Swapping side chains on an antibody against a tetratricopeptide repeat protein

The starting design is an antibody Fv, a paired VH and VL, modelled against a largely helical face of a bacterial tetratricopeptide repeat protein.

Target: MSEGEPLCQVGPCVSRTLGLLSHTMGNLDQAVKHFENALAFCRPAGFRPELAWTCCDYAETLRERDGEGDRAKAISLLDESLAISSELGMRP

Starting design: VH: QVQLLESGGGLVQPGGSLRLSCAASGFTSIYDVSSWVRQAPGKGLEWVSGIYSDGETTYYADSVKGRFTISRDNSKNTLYLQMNSLRAEDTAVYYCARLEVEYFTSEIEHYWGQGTLVTVSS VL: QSVLTQPPSASGTPGQRVTISCSGSSSNIGSNTVSWYQQLPGTAPKLLIYKNDNRYSGVPDRFSGSKSGTSASLAISGLQSEDEADYYCSARDSSIKLPVFGGGTKLTVL

Numbering runs sequentially along each chain, and binder residues are marked VH or VL. VH covers a mostly hydrophobic strip of the target formed by T17, L18, L20, L21, T24 and M25, and its CDR-H3 loop extends to target R16 and W53. VL sits over the end of that helix and the turn beyond it, from target H23 to L28.

All structures and outcomes here are computed, with nothing measured in an assay. Each design is compared with the baseline, the best design up to that point.

VL K51N is predicted to be beneficial. The lysine in CDR-L2 lies against target H23 and T24, whereas the shorter asparagine only grazes them. Less contact does not explain a gain, though it may help to remove a long, charged side chain from the interface. This design becomes the baseline.

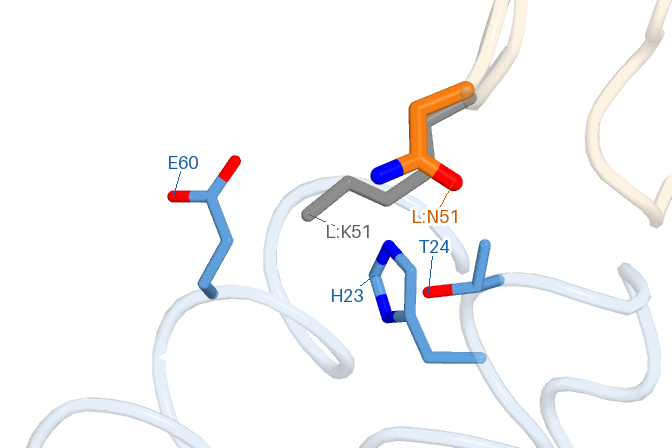
VL K51N near target H23, T24 and E60, with the old side chain in gray, the new one in orange and target residues in blue. Dashes in these pictures mark polar contacts in a single prediction; the text goes by what most predictions agree on, which may be fewer bonds.

With VH D32I/L99I, the modelled interface deteriorates sharply. In the baseline, VH D32 just brushes target L21, while VH L99 nestles against target L21, T24 and M25. The variant cannot be placed reliably on the target, so there are no new contacts to read. Isoleucine branches closer to the backbone than leucine and may fit that patch poorly, but either swap could be responsible.

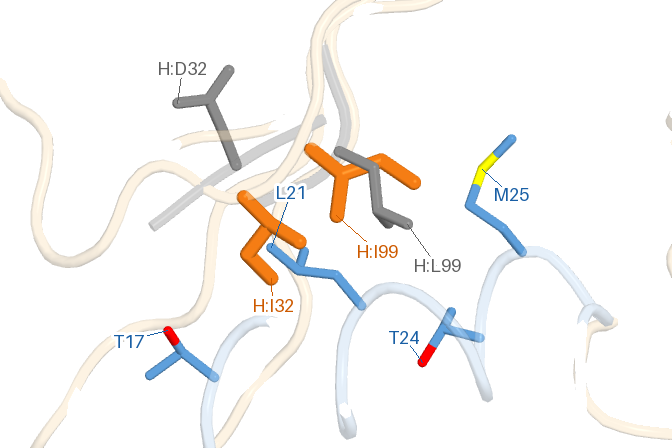
VH D32I/L99I laid onto the earlier design's pose, with target T17, L21, T24 and M25.

VL T33S is predicted to be deleterious. The threonine hydrogen-bonds to the backbone of target H23 and rests against target L28. Serine keeps the hydroxyl but makes only glancing contacts, and VL N32 loses its contact with target G26. Threonine's methyl group probably both fills space and holds the hydroxyl in position.

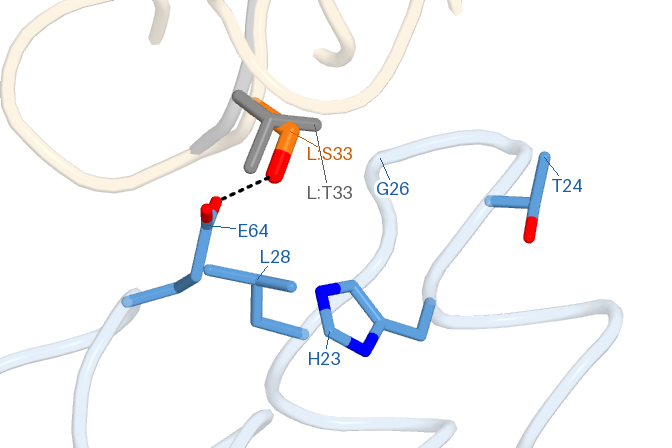
VL T33S with target H23, T24, G26, L28 and E64.

The modelled interface improves with VL R92T. The arginine in CDR-L3 lies along target G26 and N27. Threonine stays against N27 and adds a hydrogen bond to the target backbone at M25. Elsewhere, VL N32 gains a hydrogen bond to the backbone of target L28, VH V33 gains contact with target L21, and VH T57 meets target Q30. A compact polar residue seems to let the binder settle around this turn, and the swap joins the baseline.

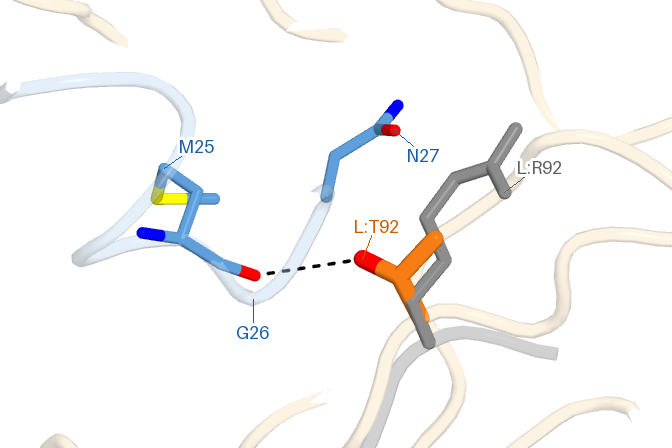
VL R92T with target M25, G26 and N27.

VH Y52E is predicted to be very harmful. The tyrosine covers target L18, L21 and S22 while hydrogen-bonding to target Q30. Glutamate bonds to Q30 and also to target H34, but the ring's packing is gone, as are contacts from VH D54, T57 and V101. Polar bonds apparently cannot replace an aromatic ring over these leucines.

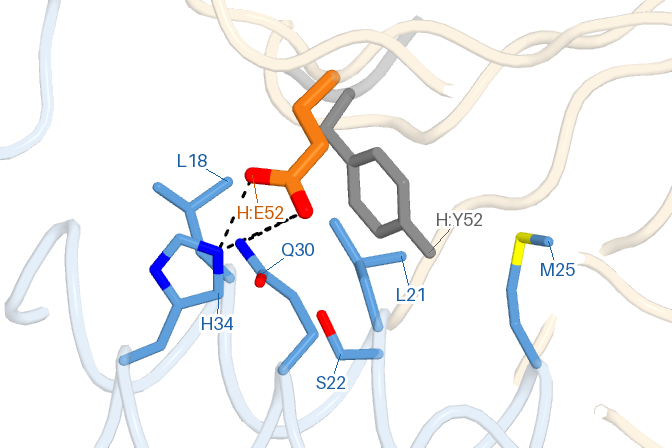
VH Y52E with target L18, L21, S22, M25, Q30 and H34.

Combining VH I108T with VL S31V is predicted to be strongly deleterious. Before and after, VH position 108 only skims target T24, and VL position 31 only skims target L28 and R65. Farther away, VH Y52 loses target S22 and VH T57 loses target Q30. The local contacts do not explain so large a drop, and neither swap can be singled out.

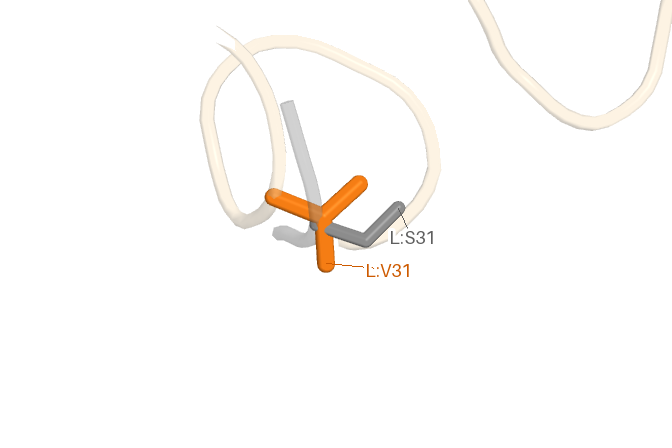
VL S31V, with no target residue close enough to be drawn.

For VL S94L, the prediction is harmful. Both serine and leucine sit at the edge of contact with target D29, so the contacts say little. One possibility is that a greasy side chain is poorly suited to an exposed spot beside a carboxylate.

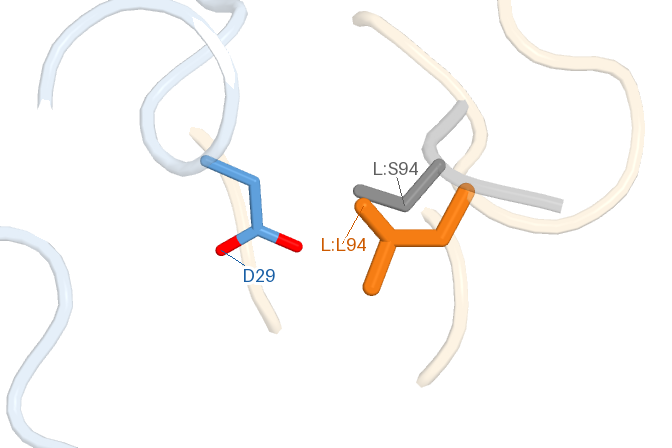
VL S94L beside target D29.

The modelled interface deteriorates with VH S53G. Serine lightly touches target L18 and L21, and glycine keeps only the faint contact with L18. A salt bridge appears between VL K67 and target E64, but it does not compensate. Glycine may loosen the CDR-H2 loop right beside VH Y52.

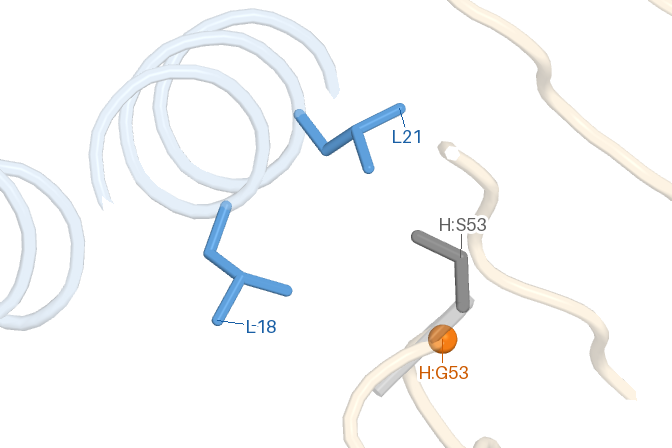
VH S53G with target L18 and L21.

VH S106N together with VL S31R is predicted to be helpful. In CDR-H3, the serine hydrogen-bonds to target R16. Asparagine, whose amide can both donate and accept, bonds to R16 and target D57 and also lies against target L20. In CDR-L1, arginine replaces a serine that scarcely reaches the target and forms a salt bridge with target D29, although it also leans on the like-charged target R65. Both swaps add plausible contacts, so the credit stays with the pair, and both enter the baseline.

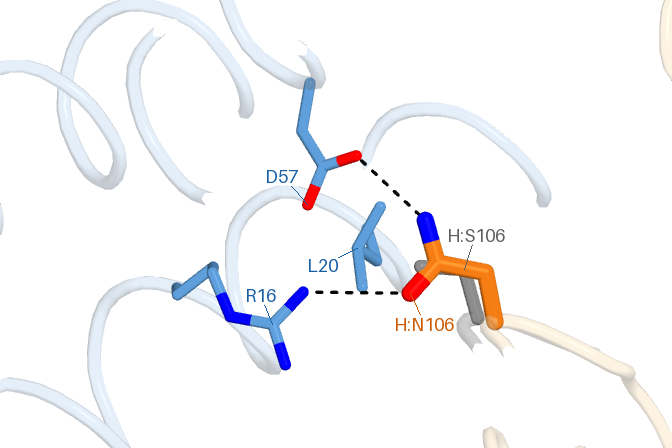
VH S106N with target R16, L20 and D57.

VH V33Y makes the modelled interface deteriorate badly. Valine fits against target L21 and M25, while tyrosine retains only M25. The neighbors rearrange: VH Y52 and Y59 gain hydrogen bonds to target S22 and Q30 respectively, but VH T57 loses target Q30 and H34, and VH V101 loses target T17. The ring is probably too large for this central position.

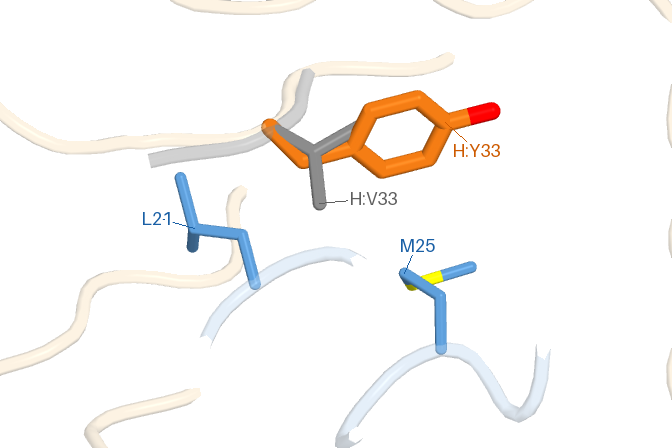
VH V33Y with target L21 and M25.

VL T33S, now made on the updated baseline, is predicted to be strongly deleterious. Here the threonine bonds to the backbone of target H23 and contacts target L28 and E64. With serine, these give way to a backbone-to-backbone hydrogen bond with target G26, and VH W47, Y52 and T57 lose contacts too. The result in both backgrounds suggests that threonine helps seat the whole binder.

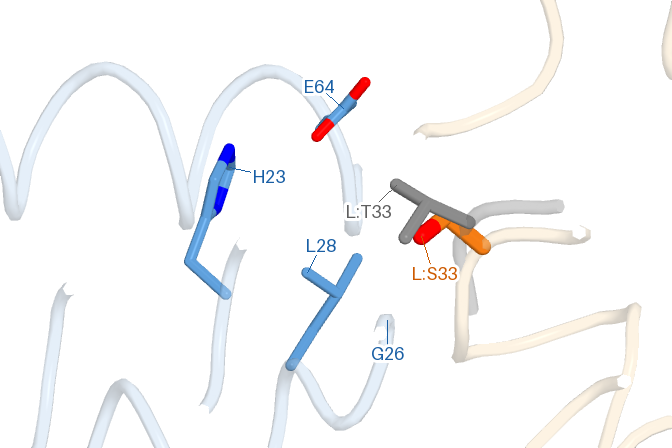
VL T33S with target H23, G26, L28 and E64.

The modelled interface deteriorates steeply with VL Y50G. This framework tyrosine rests against target T24, and glycine makes no lasting contact with the target. VH L99 also loses target L21, and VH T57 loses target Q30 and H34. Losses on the other chain suggest that the ring supports the binder's overall position.

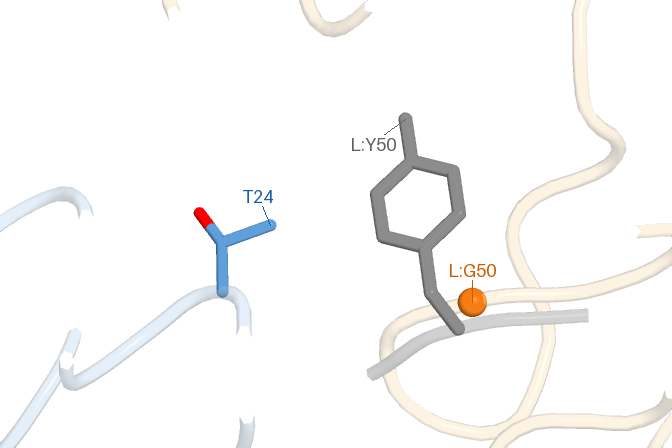
VL Y50G beside target T24.

VH T57N with VL N52H is predicted to be harmful. The threonine lies against target Q30 and H34 and hydrogen-bonds to H34, whereas asparagine only brushes target L18 and H34. At VL position 52, histidine preserves the hydrogen bond to target E64. The contacts point toward the VH swap, but no design separates the two.

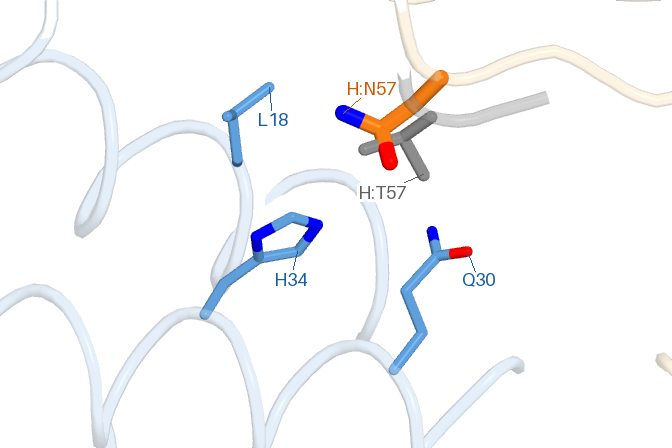
VH T57N with target L18, Q30 and H34.

VH Y31A is predicted to be very harmful. The tyrosine in CDR-H1 sits against target T17, and with alanine the binder has no dependable modelled position. The ring may anchor this end of the interface or shape the loop, though there are no new contacts to tell these apart.

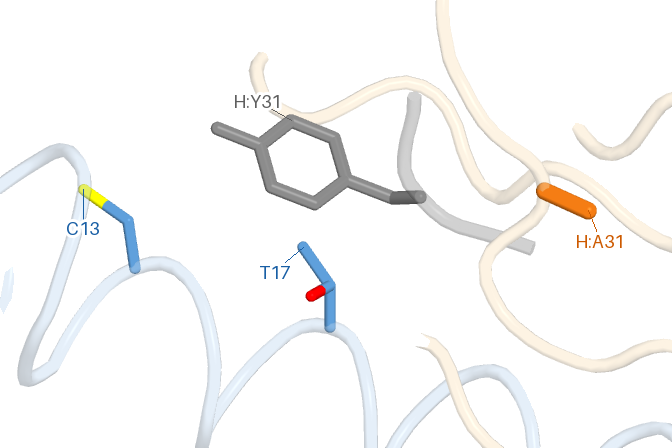
VH Y31A laid onto the earlier design's pose, with target C13 and T17.

VL S94D is predicted to be neutral. In this baseline the serine hydrogen-bonds to target D29, and aspartate trades that bond for a nearby like charge. Meanwhile VL T92 gains a hydrogen bond to the backbone of target G26, which may offset the cost. The baseline keeps its serine.

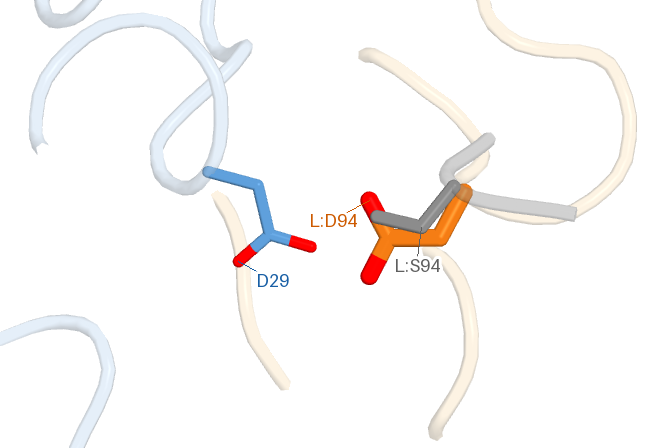
VL S94D beside target D29.

The best design overall carries VH S106N and VL S31R/K51N/R92T. Its interface is modelled with confidence and is predicted to be far better than that of the starting design.

Final design: VH: QVQLLESGGGLVQPGGSLRLSCAASGFTSIYDVSSWVRQAPGKGLEWVSGIYSDGETTYYADSVKGRFTISRDNSKNTLYLQMNSLRAEDTAVYYCARLEVEYFTNEIEHYWGQGTLVTVSS VL: QSVLTQPPSASGTPGQRVTISCSGSSSNIGRNTVSWYQQLPGTAPKLLIYNNDNRYSGVPDRFSGSKSGTSASLAISGLQSEDEADYYCSATDSSIKLPVFGGGTKLTVL

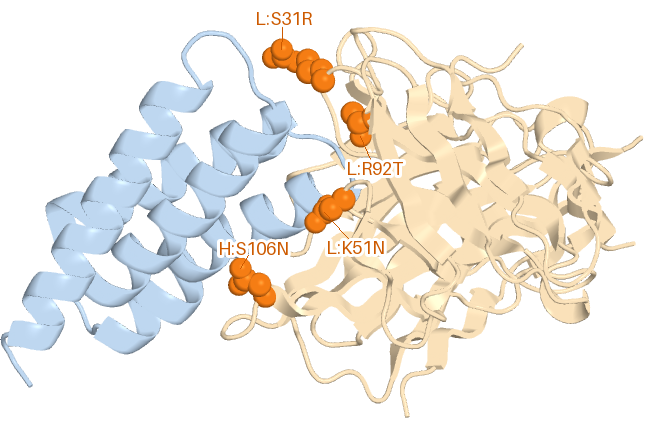
The whole final complex, with the target in pale blue, the binder in pale orange and side chains that differ from the start as orange spheres.

The predictions favor a binder that covers the target's strip from T17 to M25 with closely fitted hydrophobic side chains. That means aromatic rings at VH Y31, VH Y52 and VL Y50, and a small valine at VH position 33. VH L99 and V101 complete the cover in the model, although L99 is changed only in a pair and V101 is untested.

Around the strip, the predictions favor compact polar residues: threonines at VL positions 33 and 92 to bond with the target backbone, and asparagine in place of lysine at VL position 51. With less certainty, they favor VH T57 against target Q30 and H34. They also favor the pairing of VH N106, which bridges target R16 and D57, with VL R31, which reaches target D29.

The swaps to avoid, by these predictions, are those that strip away an interface ring, put a charge over the target's leucines, crowd VH position 33, or trim VL T33 or VH S53. At the rim, VL position 94 accepts serine or aspartate more readily than leucine. A new hydrogen bond or salt bridge is not expected to rescue a design that gives up its fit over the hydrophobic strip.